Researcher: The site on our target, peptide methionine sulfoxide reductase MsrB, mixes charged arginines with aromatic and sulfur-containing side chains. How does a nanobody satisfy both kinds of chemistry?

The target sequence is: MSRDEPRFDPERDEEWRSRLTPLQYHVTREGGTERPGTGSLNMEDRDGDYFCICCGNLLFTSQMKYDSGCGWPAFHTEHPEAGIRRLEDTSHGMVRVEVRCKDCDAHLGHVFDDGPLSLGGERYCINSASLDFVPEASQ

The starting nanobody is: QVQLVESGGGLVQSGDSLRLSCTASGRDASIYDDGWYRQAPGKRRELVADITVGGSTNYADSVKGRFTISRDNTKDTVYLQMNSLKPEDTAVYYCNANNVITERTYWGKGTQVTVSS

This is the structural model for those sequences.
Amino acid sequence: MSRDEPRFDPERDEEWRSRLTPLQYHVTREGGTERPGTGSLNMEDRDGDYFCICCGNLLFTSQMKYDSGCGWPAFHTEHPEAGIRRLEDTSHGMVRVEVRCKDCDAHLGHVFDDGPLSLGGERYCINSASLDFVPEASQ
Amino acid sequence: QVQLVESGGGLVQSGDSLRLSCTASGRDASIYDDGWYRQAPGKRRELVADITVGGSTNYADSVKGRFTISRDNTKDTVYLQMNSLKPEDTAVYYCNANNVITERTYWGKGTQVTVSS
Repeated sequence: MSRDEPRFDPERDEEWRSRLTPLQYHVTREGGTERPGTGSLNMEDRDGDYFCICCGNLLFTSQMKYDSGCGWPAFHTEHPEAGIRRLEDTSHGMVRVEVRCKDCDAHLGHVFDDGPLSLGGERYCINSASLDFVPEASQ
Repeated sequence: QVQLVESGGGLVQSGDSLRLSCTASGRDASIYDDGWYRQAPGKRRELVADITVGGSTNYADSVKGRFTISRDNTKDTVYLQMNSLKPEDTAVYYCNANNVITERTYWGKGTQVTVSS
């Protein structure tokens, strides 16, 4: 039997259903995408850290965020310990690279190769609904 | 390069109707989701309505039943029909286009809608 998909855990799923908003659950657990320009973190520019909303894995820091002109939060790299998984996505007849949290398999968004070349050439295009932002001042 | 030009804004009275148009150029329309957003003074820009490549529509609760989004692919133009306008609808209305493959987005410069009582 293939193990490409993470094992369903009813207790974790129950916690997520009870804590996450319908949009957060839809994006992270069902692979949805928030509408462009609507995410609460699009304009977020304070110093701080971005964690997986589902499991708390540290994914990005504010220093990795940049203004890509897209309708979602954009990052040029991931935190060194994030371990973000990359998967081929052909769900709309097009090939893209989906990114997921390594610990809880939350859908985060996609990574593209059109990022700033001086910063490595990649663009992580991430749903605000997948992230929990904790400002440095509150830590 | 994608360009979006809004038109049709203006000053109207409460209860009036108005139709906004957004004409796109420089794109393959078959791979874009399109939408209308608005920003009132002192408020954040909010989604009003959108229409997907497949033709599915979505509306903010505040405009359901009054506003209709539609698209004419032969003209690459997106419309927002606004009926039963209220002073609360006063805002700058922006056209938005999102490339569903690259997740790059484009915005128009906006058109002012003012609804007097």

Modeller: Every structure and outcome here is computed, with no experiment behind it. Numbering runs sequentially along each chain, not by an antibody scheme.

The binder's CDR3 loop meets the target's Trp72 and Met94, along with the strand residues Arg96, His110, Phe112, Arg123 and Cys125. Its CDR2 faces the target's Arg35, while its framework residues Tyr37 and Leu47 meet Pro36 and Thr38 of the same target loop. This binder begins as the current lead.

Researcher: Does mutating the binder's aspartate 50 to tyrosine and glutamate 103 to lysine damage binding?

Modeller: It does; predicted binding suffers badly, with no reliable pose. In the current lead, Asp50 in CDR2 forms a salt bridge with the target's Arg35. Glu103 in CDR3 forms one with the target's Arg96, hydrogen-bonds to His110 and lies against Trp72, Phe112 and Cys125. Lysine might be repelled by Arg96, but the two mutations can't be separated here.

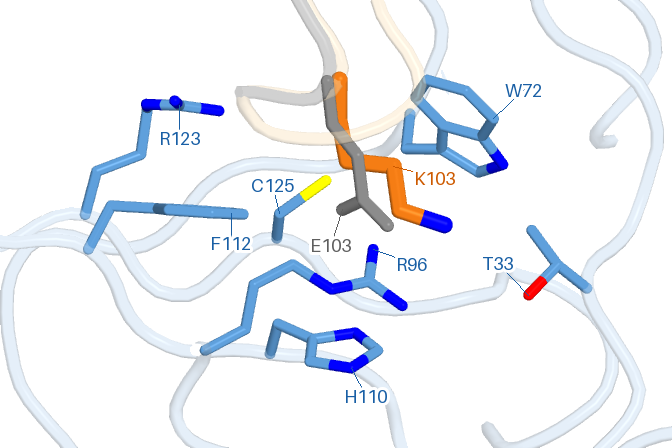
Glutamate 103 to lysine near the target's Trp72, Arg96 and His110, with the old side chain gray, the new one orange and target residues blue. Throughout, dashed lines are the polar contacts of just the one model drawn; the text goes by what most predictions agree on, which may be fewer bonds.

Researcher: Do aspartate 50 to asparagine and isoleucine 101 to valine weaken or strengthen the association?

Modeller: They are predicted to weaken it, and the placement becomes uncertain. Asparagine lacks the charge that pairs with the target's Arg35, and valine shortens a CDR3 side chain that rests on the target's Met94. Either could matter.

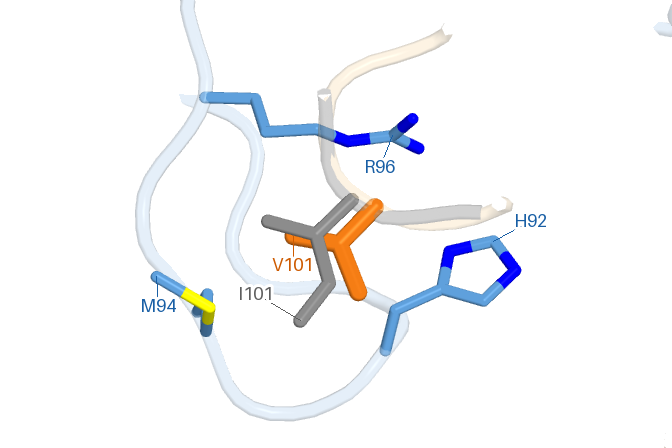
Isoleucine 101 to valine beside the target's His92, Met94 and Arg96.

Researcher: Do asparagine 58 to lysine and glutamate 103 to arginine reduce the binder's hold?

Modeller: Yes, the modelled hold is greatly reduced, without a dependable pose. Asn58 in CDR2 lies against the target's Arg35, and Glu103 pairs with its Arg96. Both mutations would put positive charge beside an arginine, so repulsion is plausible.

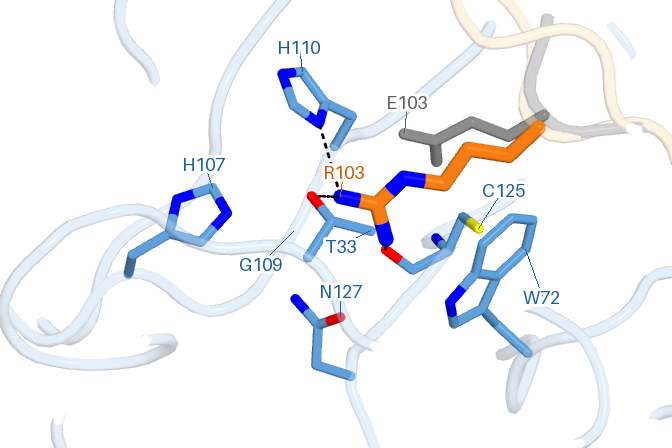
Glutamate 103 to arginine among the target's Trp72, His110 and Cys125.

Researcher: Does arginine 104 to leucine damage binding?

Modeller: It doesn't; predicted binding is about the same, and the current lead stays. Arg104 in CDR3 bridges to the target's Asp114 and hydrogen-bonds to the Ser68 backbone, but also presses against the like-charged Arg123. Leucine keeps only the contact with Arg123. Relief from repulsion may offset the lost polar bonds.

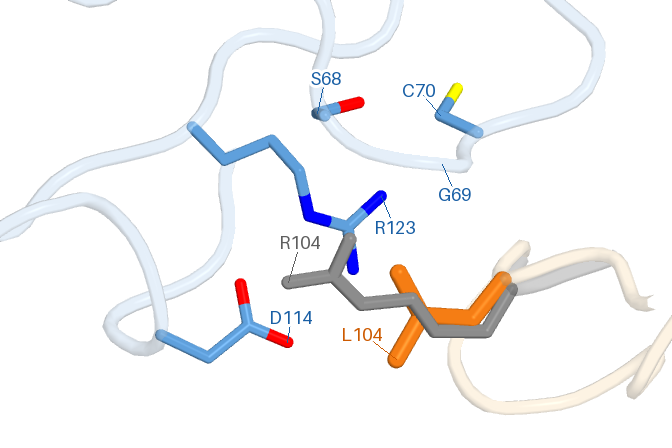
Arginine 104 to leucine near the target's Ser68, Asp114 and Arg123.

Researcher: Does arginine 104 to aspartate weaken or strengthen the association?

Modeller: It weakens it sharply in the prediction, leaving no trustworthy pose. Aspartate might seem a good partner for the target's Arg123, but it could repel Asp114. It also lacks the nonpolar bulk that arginine and leucine can both lay against Arg123.

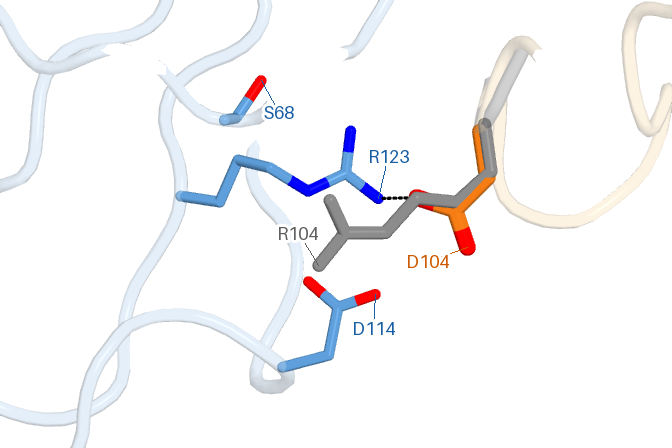
Arginine 104 to aspartate near the target's Ser68, Asp114 and Arg123.

Researcher: Do aspartate 50 to tyrosine and isoleucine 101 to glycine reduce the hold?

Modeller: No, the modelled hold becomes firmer, and this design becomes the current lead. Tyr50 gives up the salt bridge but lies against both Arg35 and Pro36 of the target, surfaces that suit an aromatic ring. The binder's Asn58 switches from resting against Arg35 to hydrogen-bonding with it. Gly101 only grazes the target's Met94, Arg96 and Phe112, though it may let CDR3 settle more easily.

Neither mutation gets sole credit. Still, Tyr50 can be accommodated, which points to Lys103 as the trouble in the first design.

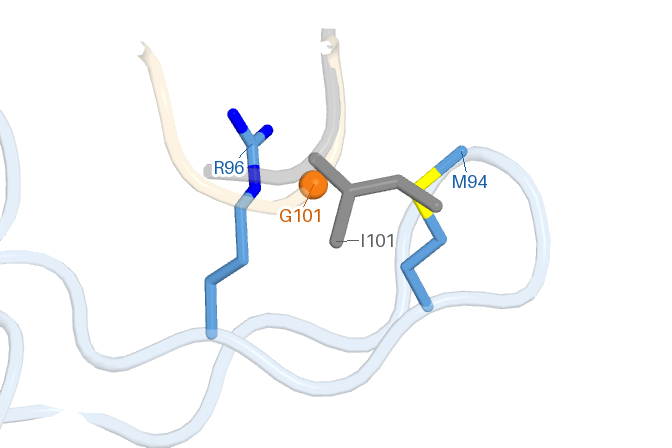
Isoleucine 101 to glycine beside the target's Met94 and Arg96.

Researcher: Do tyrosine 50 to glutamate and valine 100 to proline damage binding?

Modeller: They do; predicted binding suffers greatly. Glu50 restores a salt bridge to the target's Arg35, but the ring's contacts with Arg35 and Pro36 go, as does the binder's Asn58 hydrogen bond. Pro100 in CDR3 keeps the backbone bond to the target's Arg96 and adds contact with His92. The lost ring or a stiffer loop may outweigh those gains.

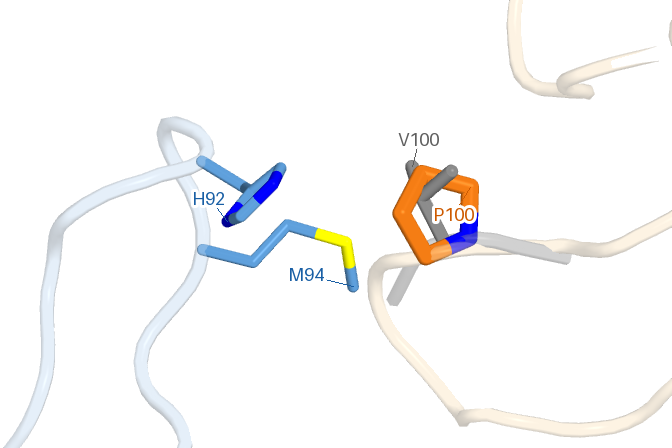
Valine 100 to proline beside the target's His92 and Met94.

Researcher: Does asparagine 98 to glycine weaken or strengthen the association?

Modeller: It is predicted to weaken it. Asn98 in CDR3 lies against the target's Pro36 and Trp72, whereas glycine makes no lasting contact. Removing the side chain probably leaves a gap beside those rings.

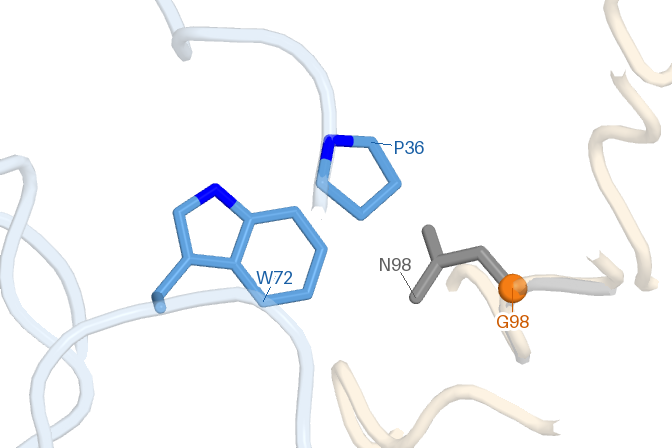
Asparagine 98 to glycine near the target's Pro36 and Trp72.

Researcher: Does tyrosine 50 to glycine reduce the hold?

Modeller: Yes, the computed hold is much reduced, and no convincing pose emerges. This mutation stands alone, so the tyrosine matters to the current lead, presumably because it covers the target's Arg35 and Pro36.

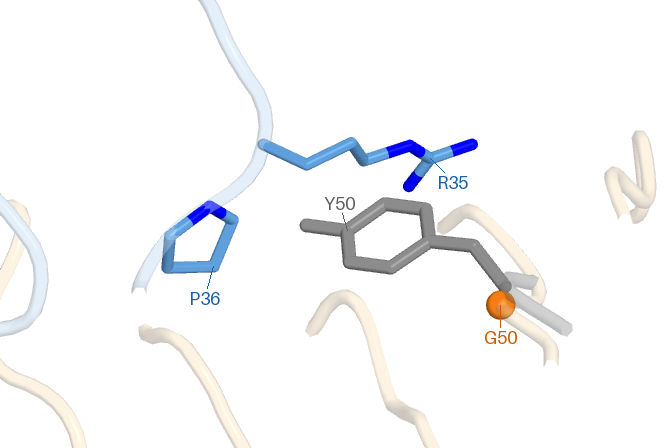
Tyrosine 50 to glycine beside the target's Arg35 and Pro36.

Researcher: Do tyrosine 50 to arginine and asparagine 96 to glutamine damage binding?

Modeller: They do; predicted binding falls steeply, with no reliable placement. Arginine would replace the ring with positive charge next to the target's Arg35. The binder's Asn96, at the base of CDR3, only brushes the target's Pro36. I suspect position 50 more, though glutamine may contribute.

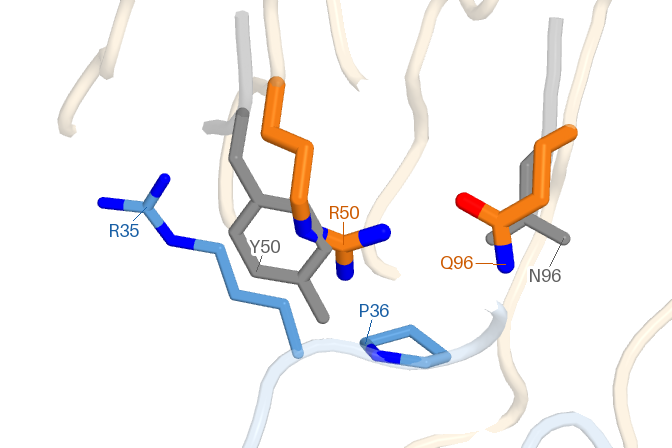
Tyrosine 50 to arginine and asparagine 96 to glutamine near the target's Arg35 and Pro36.

Researcher: Do threonine 102 to valine and glutamate 103 to tryptophan weaken or strengthen the association?

Modeller: They weaken it greatly in the prediction, and the pose is unresolved. Thr102 in CDR3 bonds to the target's Arg123 through its backbone, which valine could in principle do too. Tryptophan can't replace the Glu103 salt bridge to the target's Arg96 and may crowd the pocket, making it the likelier cause.

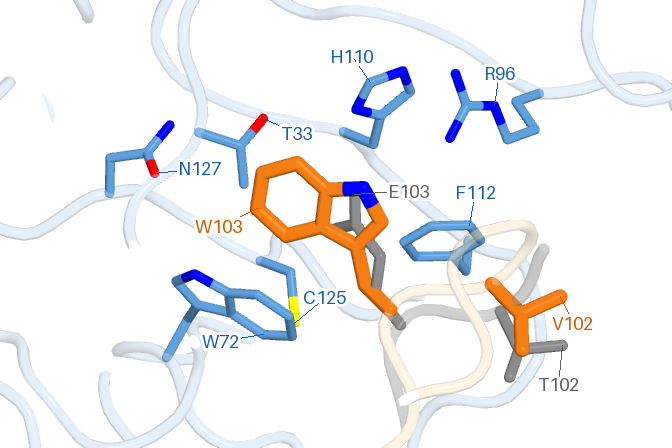
Threonine 102 to valine and glutamate 103 to tryptophan, with the target's Trp72, Arg96, His110 and Phe112.

Researcher: Do glutamate 103 to leucine and threonine 105 to serine reduce the hold?

Modeller: Yes, the modelled hold is far weaker, with no dependable pose. Leucine might suit the pocket's aromatic walls, but offers nothing polar to the target's Arg96 or His110. Thr105 in CDR3 contacts the target's Pro36 and Trp72 and hydrogen-bonds to the Gly71 backbone. Serine keeps the hydroxyl but loses a methyl group, so both mutations may cost something.

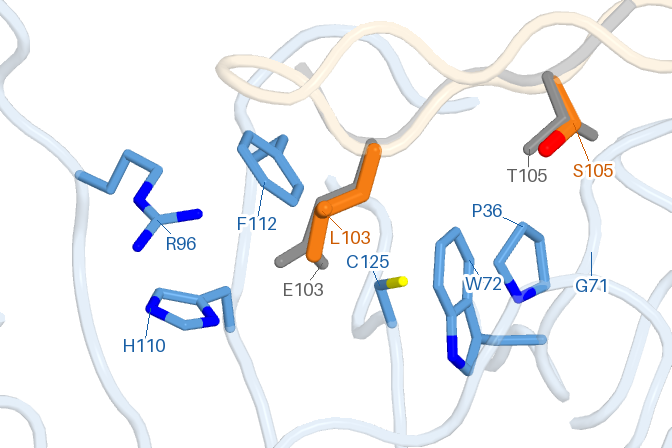
Glutamate 103 to leucine and threonine 105 to serine, with the target's Pro36, Trp72, Arg96 and His110.

Researcher: Does threonine 52 to isoleucine damage binding?

Modeller: It does; predicted binding suffers. Thr52 in CDR2 only skims the target's Arg35, and isoleucine makes no consistent contact. So small a change in contacts doesn't explain the drop.

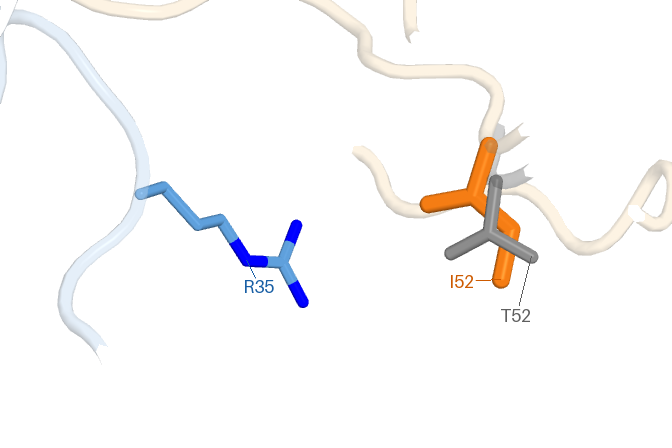
Threonine 52 to isoleucine near the target's Arg35.

Researcher: Do valine 100 to isoleucine and threonine 105 to valine weaken or strengthen the association?

Modeller: They are predicted to strengthen it, and both pass into the current lead. Ile100 keeps the backbone bond to the target's Arg96 and now reaches His92 and Met94. Val105 loses the bond to the target's Gly71 but nestles against Pro36, Cys70 and Trp72. Better nonpolar contact is a reasonable explanation, though each mutation's share is unknown.

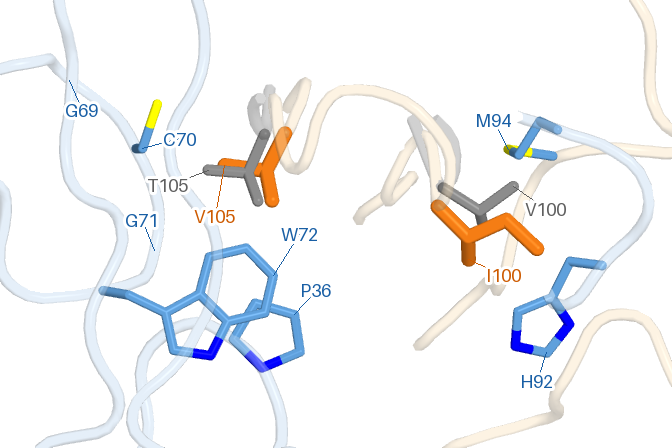
Valine 100 to isoleucine and threonine 105 to valine, with the target's Pro36, Cys70, Trp72, His92 and Met94.

Researcher: Do glycine 101 to histidine and glutamate 103 to valine reduce the hold?

Modeller: Yes, the computed hold drops sharply, and the binder can't be placed with confidence. Histidine adds bulk where glycine skims the target's Met94, Arg96 and Phe112. Valine removes the carboxylate that engages the target's Arg96 and His110, a loss that has gone with large predicted declines before.

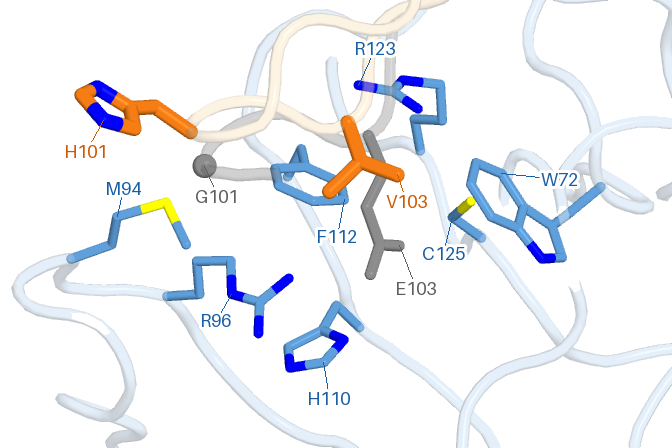
Glycine 101 to histidine and glutamate 103 to valine, with the target's Met94, Arg96, His110 and Phe112.

Researcher: Does asparagine 58 to glutamate damage binding?

Modeller: It doesn't; predicted binding improves, and Glu58 joins the current lead. Asparagine hydrogen-bonds to the target's Arg35, while glutamate lies along it and forms a salt bridge. That arginine now has both the binder's Tyr50 ring and an opposite charge, which probably explains the gain.

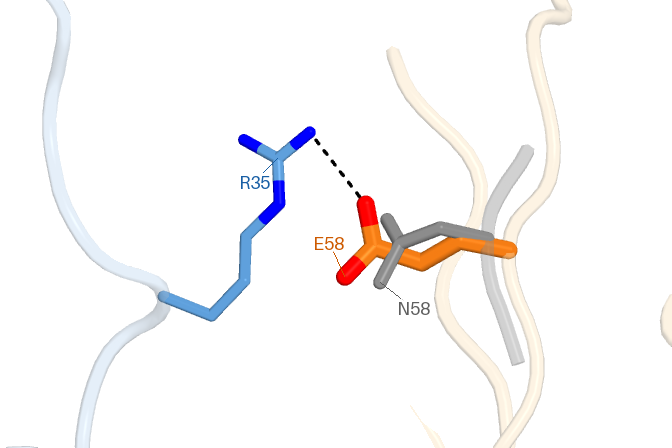
Asparagine 58 to glutamate beside the target's Arg35.

Researcher: Do aspartate 33 to lysine and glutamate 58 to proline weaken or strengthen the association?

Modeller: They are predicted to weaken it severely, with no credible pose. Asp33 in CDR1 lightly touches the target's Arg35, so lysine could bring repulsion. Proline removes the Glu58 salt bridge and may distort the binder's backbone.

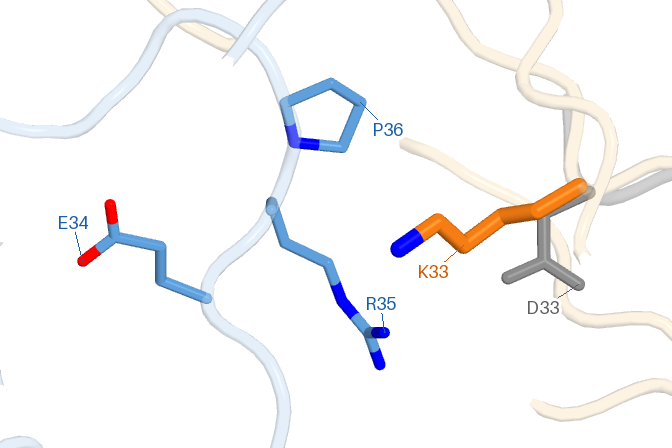
Aspartate 33 to lysine, laid onto the earlier design's pose, near the target's Glu34, Arg35 and Pro36.

Researcher: Which design comes out best overall?

Modeller: The one carrying Tyr50, Glu58, Ile100, Gly101 and Val105. Its predicted binding is far better than the starting nanobody's, and its interface is modelled with confidence.

Its sequence is: QVQLVESGGGLVQSGDSLRLSCTASGRDASIYDDGWYRQAPGKRRELVAYITVGGSTEYADSVKGRFTISRDNTKDTVYLQMNSLKPEDTAVYYCNANNIGTERVYWGKGTQVTVSS

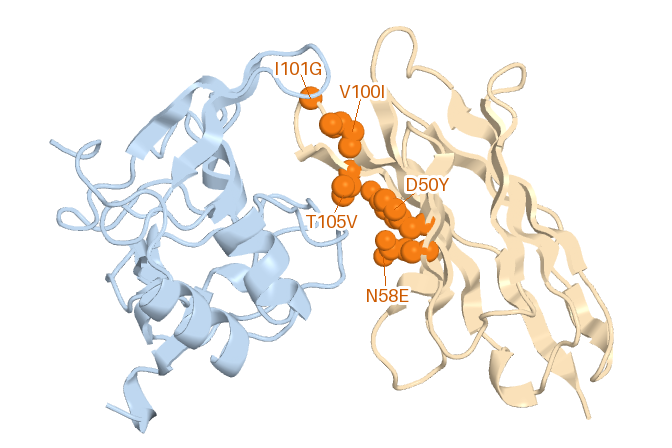
The final complex, with the target pale blue, the binder pale orange and the side chains that differ from the start as orange spheres.

Researcher: So what does this target want from a binder?

Modeller: The predictions favor glutamate at binder position 103, engaging the target's Arg96 and His110 within an aromatic pocket. Every design replacing it fares far worse, although each carries a second mutation. Around the target's Arg35 and Pro36, they favor tyrosine at binder position 50, glutamate at 58 and a retained asparagine at 98.

They also favor branched nonpolar residues at 100 and 105, and glycine at 101, though these arrive in paired mutations. The binder's backbone at 100, 102 and 103 supplies hydrogen bonds to the target's Arg96 and Arg123, and binder position 104 accepts arginine or leucine.

They argue against aspartate at 104, glycine at 50 or 98 and isoleucine at 52. Less directly, they argue against positive charge facing the target's Arg35 or Arg96.